Varying a nanobody against PhzB2

The target is phenazine biosynthesis protein PhzB2 from Pseudomonas aeruginosa.

Target sequence: MLDNAIPQGFEDAVELRRKNRETVVKYMNTKGQDRLRRHELFVEDGCGGLWTTDTGSPIVIRGKDKLAEHAVWSLKCFPDWEWYNIKVFETDDPNHFWVECDGHGKILFPGYPEGYYENHFLHSFELDDGKIKRNREFMNVFQQLRALSIPVPQIKREGIPT

Starting nanobody, numbered sequentially along the chain: EVQLVESGGGLVQAGGSLRLFCAASGFTFSDSSISWLRQAPGKRREWVALITKPSKPYYADSVKDRFTISRDNAKNTVSLQMNSLKPEDTAIYFCARNKGGGASMNDAAYDYWGQGTQVTVSS

The predicted pose of the binder on its target:
């Protein structure tokens, strides 16, 4: 350091945060066939999955090999999926990030009609030296139910000032 | 109030073209996906095309490569350019707002509808 006014631990955290942010950005920008290699952004025993489900229990895919297998399924079921309006938020922990984004694409689940799916998402990322330890996806389950042609009742909000 | 108003329908010869417009008001237009649907006499309403919030188009197989959907967020309009029209394209065309995640084959995927515009293709 040029003048010793900046503690070494501060600069290490700045560089670690920059490295981790690059991985988060690369994850969110992975599209098409490149999704088959997105598991390479994870540590060996890293995990990812969907935390907001219709059952209330997370669906978690653990390990790079299982994440690679899941990507094959994901490409079949969401063949043209795209994230957009991506906003990356740093935290005071250089190993922890949040992302707000939107997403859209076809949804092709076996046993359901072909649908169009769009949603608003939050993604949490926990990292270790530029690799993902855990990714958690949070979304509005009702949007996916509608995309699958599953009935969703609507709450009437008469009298709400807008 | 939310309003969707279609225009541009009419009578056209087979092989001809028409351009439909949907004018939207009463909501944040750029935050919505918009579909065109159509209903021929005695038939069920069918989905025709969808344009997403970031302007990605989707088309039913029956109209793919002949119809083009687009949006102008500055003017709060969606348009449907219909080329190479066929007698089976004859229908009332509706503009509808998707609830989000809308299934194209299910009317319940839409929360607001226009009154429709008639398109008639003569042989």
């Amino acid at each position: 350091m040029l003048d010793n006014a900046i503690p070494q631990g501060f600069e290490d955290a700045v560089e670690l945060r920059r490295k981790n942010r690059e991985t988060v950005v690369k994850y969110m920008n992975t599209k098409g066939q490149d999704r088959l290699r997105r598991h390479e952004l994870f540590v060996e025993d890293g995990c990812g999955g969907l935390w907001t489900t219709d059952t209330g229990s997370p669906i978690v895919i653990r390990g790079k090999d299982k994440l690679a297998e899941h990507a094959v399924w994901s490409l079949k079921c969401f063949p043209d999926w795209e994230w957009y309006n991506i906003k990356v938020f740093e935290t005071d922990d250089p190993n922890h990030f949040w992302v707000e984004c939107d997403g859209h694409g076809k949804i092709l689940f076996p046993g359901y009609p072909e649908g169009y799916y769009e949603n608003h998402f939050l993604h949490s990322f926990e990292l270790d030296d530029g690799k993902i330890k855990r990714n958690r996806e949070f979304m509005n389950v009702f949007q996916q139910l509608r995309a699958l042609s599953i009935p969703v009742p609507q709450i009437k909000r008469e009298g709400i000032p807008t | 109030e939310v309003q969707l108003v279609e225009s541009g329908g009419g009578l056209v010869q087979a092989g001809g073209s028409l351009r439909l417009f949907c004018a939207a008001s009463g909501f944040t237009f750029s935050d919505s996906s918009i579909s065109w649907l159509r209903q021929a006499p005695g038939k069920r309403r069918e989905w025709v095309a969808l344009i997403t919030k970031p302007s990605k188009p989707y088309y039913a197989d029956s109209v793919k490569d002949r119809f083009t959907i687009s949006r102008d967020n500055a003017k709060n309009t969606v348009s449907l350019q219909m080329n190479s029209l066929k007698p089976e394209d004859t229908a009332i065309y509706f503009c509808a707002r998707n609830k989000g995640g809308g299934a194209s084959m299910n009317d319940a995927a839409y929360d607001y509808w226009g009154q429709g515009t008639q398109v008639t293709v003569s042989s």

Every structure and binding effect here is a computed prediction, not a measurement.

Problem: The binder's S33 hydrogen-bonds to target E118, T52 rests on target H104 and Y116, and P54 on target Y84 and H104. Do the replacements S33Y, T52N and P54I strengthen binding?

Solution: No, predicted binding gets far weaker. No reliable pose emerges to show why, and the starting design remains the current lead.

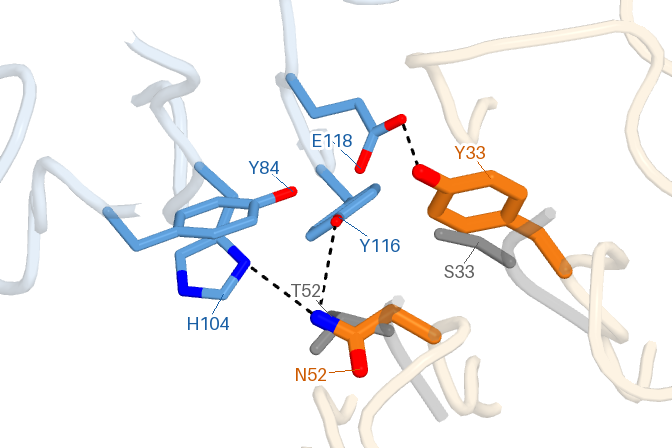
S33Y and T52N near target Y84, H104, Y116 and E118, with old side chains gray, new ones orange and the target's blue. Here and below, any dashes link polar atoms that lie close in one sampled model; the description keeps to bonds found in a majority of the models.

Problem: Binder Y58 hydrogen-bonds to target D80 and lies against K106 and Y116 there. Is Y58F, paired with S33Y, expected to enhance or reduce affinity?

Solution: It is expected to reduce it greatly, again without a dependable pose. The shared S33Y is the suspect, perhaps because tyrosine is too bulky here.

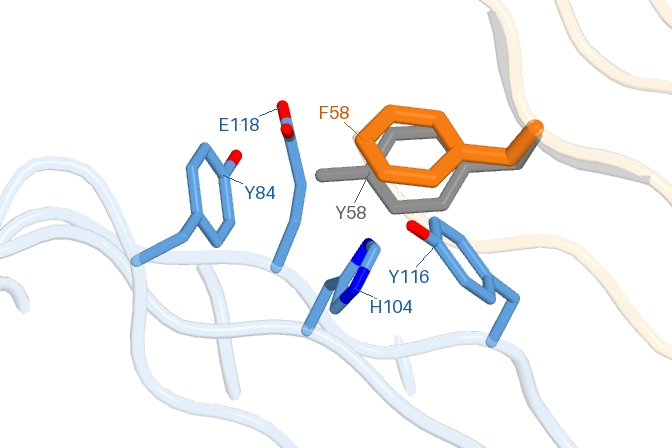
Y58F, with the old binder laid onto the new pose, and target Y84, H104, Y116 and E118.

Problem: Binder M105, in the CDR3 loop, has no lasting target contact. What's the effect of M105A together with T52N and P54I in CDR2?

Solution: Slightly positive, by prediction, and this becomes the current lead. N52 hydrogen-bonds to target H104 and Y116, I54 keeps proline's partners, and A105 grazes target S149. Asparagine's amide may suit those polar rings, offsetting lost bonds to target D80 and E118.

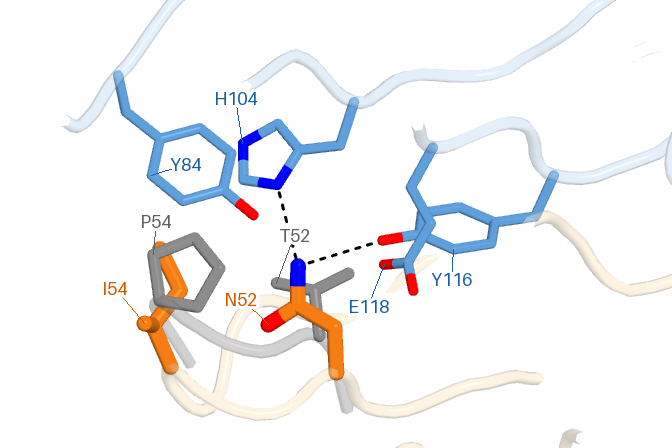
T52N and P54I near target Y84, H104 and Y116.

Problem: In CDR3, G100 brushes target E118, Q143 and R146, while G101 bonds backbone to backbone with that E118. Do G100S and G101L strengthen binding?

Solution: No, modelled binding weakens. The S100 backbone bonds to target Q143 and R146, but the pose shifts and the E118 bond disappears. The loop may need glycine's flexibility.

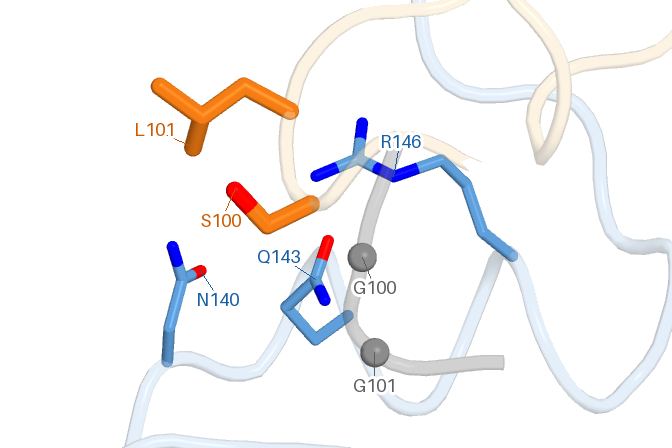
G100S and G101L near target N140, Q143 and R146, with the old binder laid onto the new pose.

Problem: Is G101H alone, at that backbone link to target E118, expected to enhance or reduce affinity?

Solution: It is expected to reduce it. Histidine keeps the link and adds contacts with target E118, H120 and Q143, but binder W47 and I54 lose some packing. Fitting a side chain here seems to cost contact elsewhere.

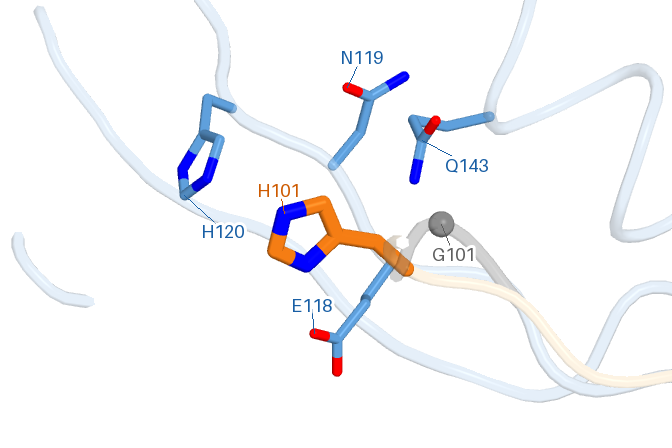
G101H near target E118, H120 and Q143.

Problem: Binder N52 bonds to target H104 and Y116, and binder S104 to target R146 and S149. What's the effect of N52W with S104W?

Solution: Negative, in the prediction. W52 spreads over target Y84, H104, Y116 and E118, while W104 moves to target K106, E114 and G115. The pose shifts, suggesting the large rings do not fit the earlier arrangement.

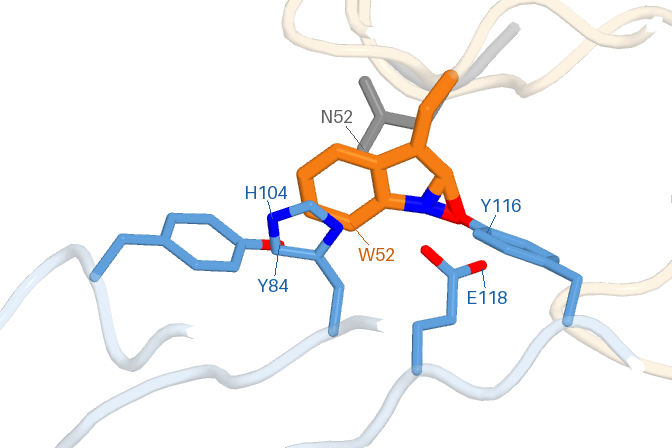
N52W near target Y84, H104, Y116 and E118.

Problem: Binder G101 and A103 pair with the backbone of a target strand, at E118 and Y116. Do G101S and A103F strengthen binding?

Solution: No, computed binding gets weaker. S101 meets the target helix at Q143, R146 and A147, and F103 covers target E114 to Y116. The pose moves, and the new contacts probably cannot repay the lost backbone pairing.

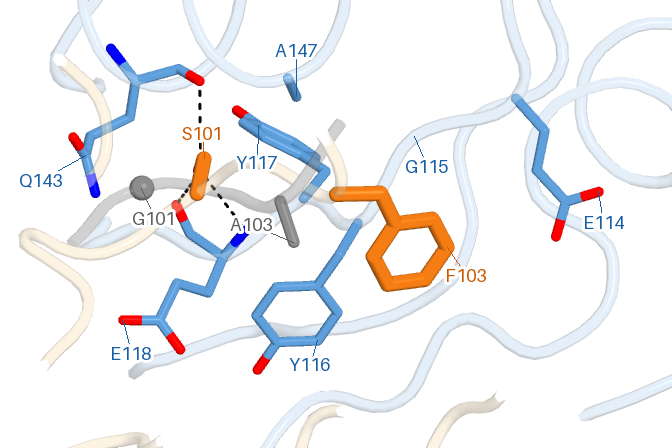
G101S and A103F near target E114 to E118, Q143 and A147.

Problem: Binder Y58 now bonds to target H104 and lies against target G105, K106 and Y116, while G102 only skims target Y116 to E118 and A147. Are Y58F and G102V expected to enhance or reduce affinity?

Solution: They are expected to enhance it greatly, and both join the current lead. F58 keeps the ring's packing and adds target D80, while V102 settles against target Q143, R146 and A147. Valine plausibly fills space beside this helix, though the trial does not separate the replacements.

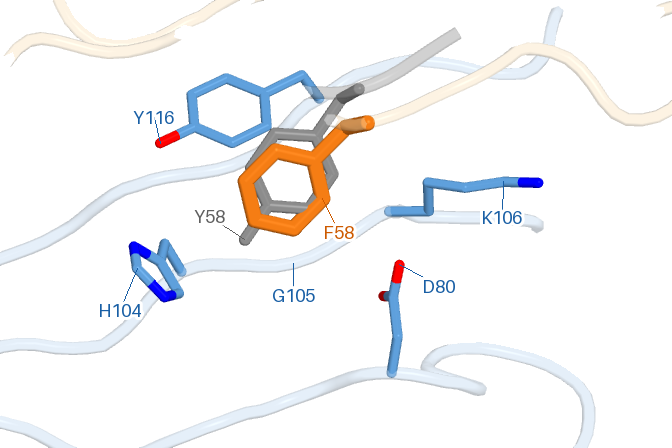
Y58F near target D80, H104, G105, K106 and Y116.

Problem: The backbones of binder Y59 and G101 bond to target K106 and E118, respectively. What's the effect of Y59Q with G101E?

Solution: The predicted effect is negative. Those bonds survive and E101 bonds to target H120, but its negative charge sits beside target E118, which likely repels it.

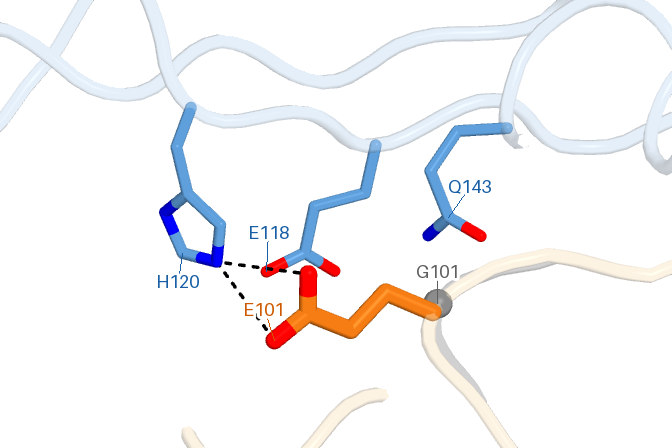
G101E near target E118, H120 and Q143.

Problem: Binder A109, in CDR3, makes no consistent target contact. Does A109G strengthen binding?

Solution: No, predicted binding gets far weaker. G109 hardly reaches target R146, and binder N52 loses its hydrogen bonds to the target. Glycine may loosen the loop, with effects across the interface.

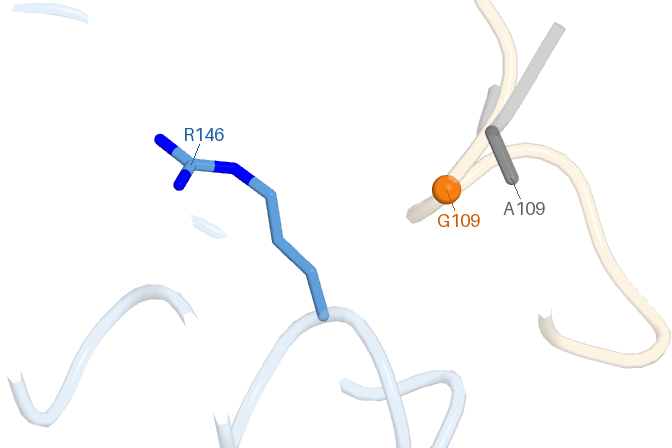
A109G near target R146.

Problem: Binder V102 rests on the target helix, while S104 bonds to target S149 and A105 grazes it. Are V102G, S104G and A105S expected to enhance or reduce affinity?

Solution: They are expected to reduce it. Binder S105 and N106 bond to target S149, but the glycines make only glancing contact. Lost valine packing is a likely cost.

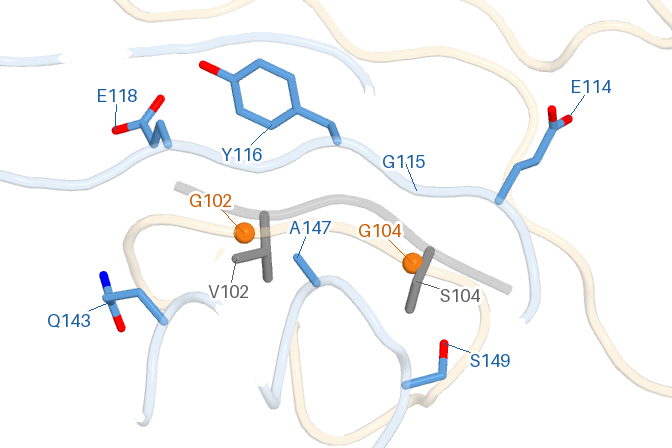
V102G and S104G near target Y116, Q143, A147 and S149.

Problem: Binder A109 still has no regular partner on the target. What's the effect of A109L?

Solution: Positive, as modelled, so it enters the current lead. Leucine packs against target R146. Its longer, nonpolar side chain apparently spans a gap that alanine and glycine cannot fill.

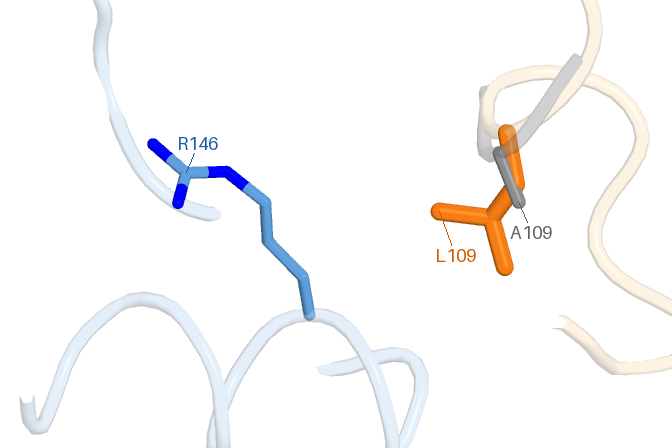
A109L near target R146.

Problem: Binder V102 sits against the target helix, and A103 pairs with the backbone of target Y116. Do V102G and A103V strengthen binding?

Solution: No, computed binding is far weaker, with no trustworthy pose. Removing helix packing while putting a branched residue beside the strand may unseat the loop.

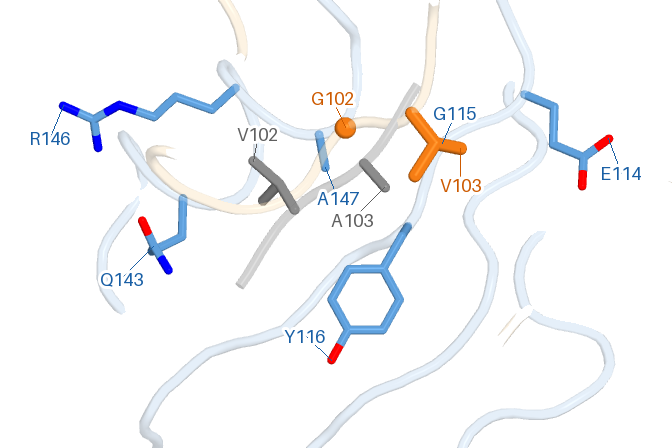
V102G and A103V near target Y116, Q143, R146 and A147.

Problem: Binder K99 has no stable target contact in the current lead. Is K99R expected to enhance or reduce affinity?

Solution: It is expected to reduce it. Arginine finds no partner either, and the contacts do not explain the loss.

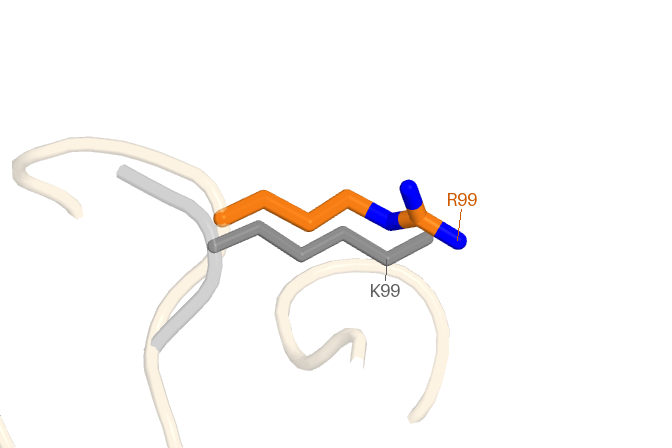
K99R, with no target residue close enough to draw.

Problem: Binder S33 no longer contacts the target consistently, while V102 leans on its helix. What's the effect of S33Y with V102G?

Solution: Strongly negative, by prediction. As in the earlier S33Y trials, no reliable pose forms, which fits crowding by tyrosine, though losing valine may contribute.

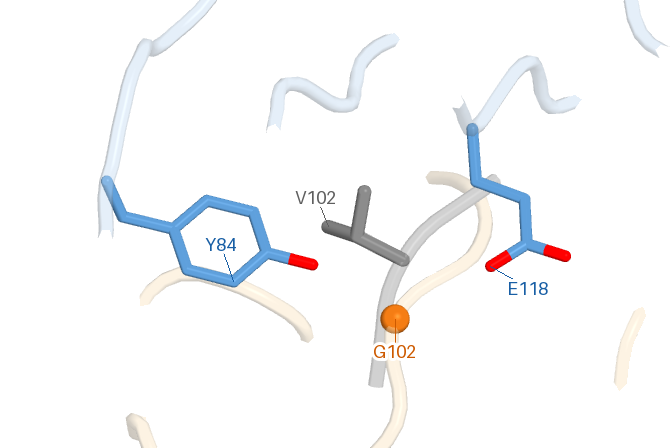
V102G, with the old binder laid onto the new pose, and target Y84 and E118.

Problem: Binder S104 bonds to target S149, and A108 has no persistent contact. Do S104G and A108S strengthen binding?

Solution: No, predicted binding stays about the same, and neither is kept. G104 brushes target E114 and G115, and S108 remains unengaged. The S149 bond appears dispensable.

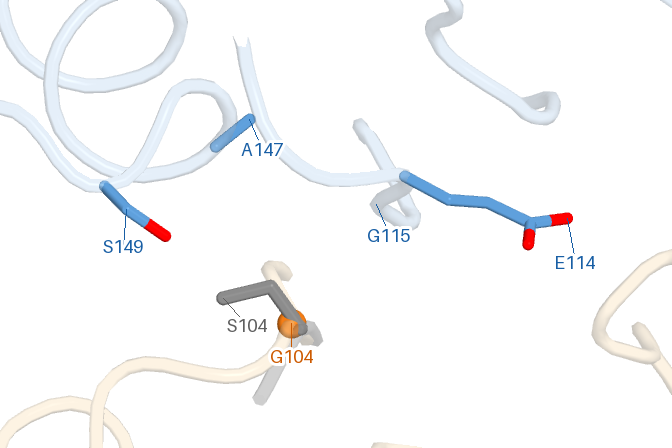
S104G near target E114, G115, A147 and S149.

Problem: Binder I54 touches target Y84, V102 the target helix, and S104 target S149. Are I54E, V102G and S104G expected to enhance or reduce affinity?

Solution: They are expected to reduce it sharply. E54 still meets target Y84, but the glycines offer little contact. Lost helix packing probably hurts, and a charge against the aromatic ring may too.

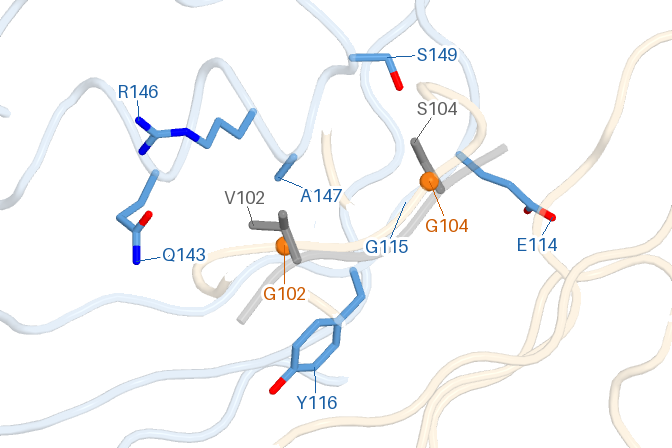
V102G and S104G near target Y116, Q143, R146, A147 and S149.

Problem: Binder K56 forms a salt bridge with target E82 and touches target H104, while F58 covers target D80, H104, G105 and Y116. What's the effect of K56Y with F58I?

Solution: The computed effect is strongly negative. Y56 still touches target H104 but cannot form the salt bridge, and I58 gives up target D80 and H104 while gaining K106. Either the missing charge or the missing flat ring could be responsible.

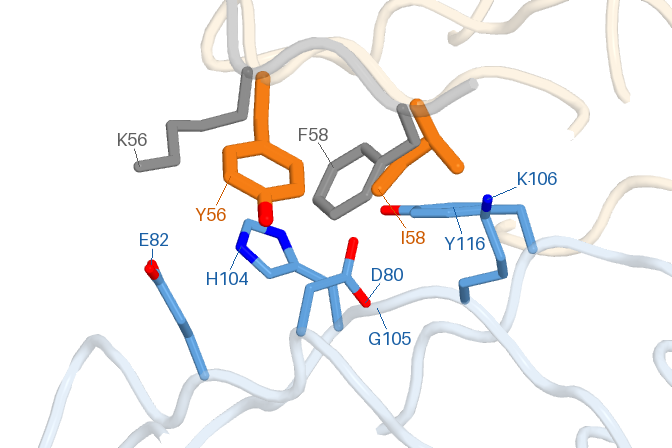
K56Y and F58I near target D80, E82, H104, K106 and Y116.

The best design overall carries T52N, P54I, Y58F, G102V, M105A and A109L. It has a confidently modelled interface and is predicted to bind far better than the start.

Final sequence: EVQLVESGGGLVQAGGSLRLFCAASGFTFSDSSISWLRQAPGKRREWVALINKISKPFYADSVKDRFTISRDNAKNTVSLQMNSLKPEDTAIYFCARNKGGVASANDALYDYWGQGTQVTVSS

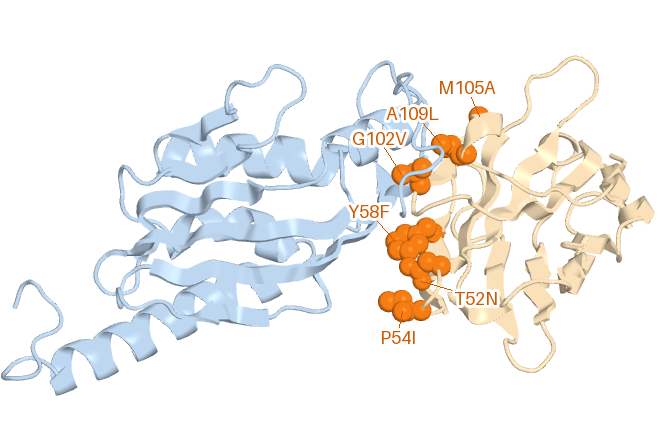
The final complex, with the target pale blue, the binder pale orange and the changed side chains as orange spheres.

The predictions favor a binder that grips both the target's strands around H104 and Y116 and its helix around R146. In CDR2, that means a compact hydrogen-bonding residue at 52, a nonpolar one at 54, a positive charge at 56 facing target E82, and an aromatic ring at 58. In CDR3, it means glycine at 101 and alanine at 103 for backbone pairing, with valine at 102 and leucine at 109 against the helix. Only the preferences at 101 and 109 rest on single replacements; the others are inferred from combinations.

The predictions argue against bulky rings at binder positions 33 and 52, side chains at 101, larger residues at 103, and glycine at 102 or 109. Extra contacts appear to help only when they leave the existing pose and backbone pairing intact.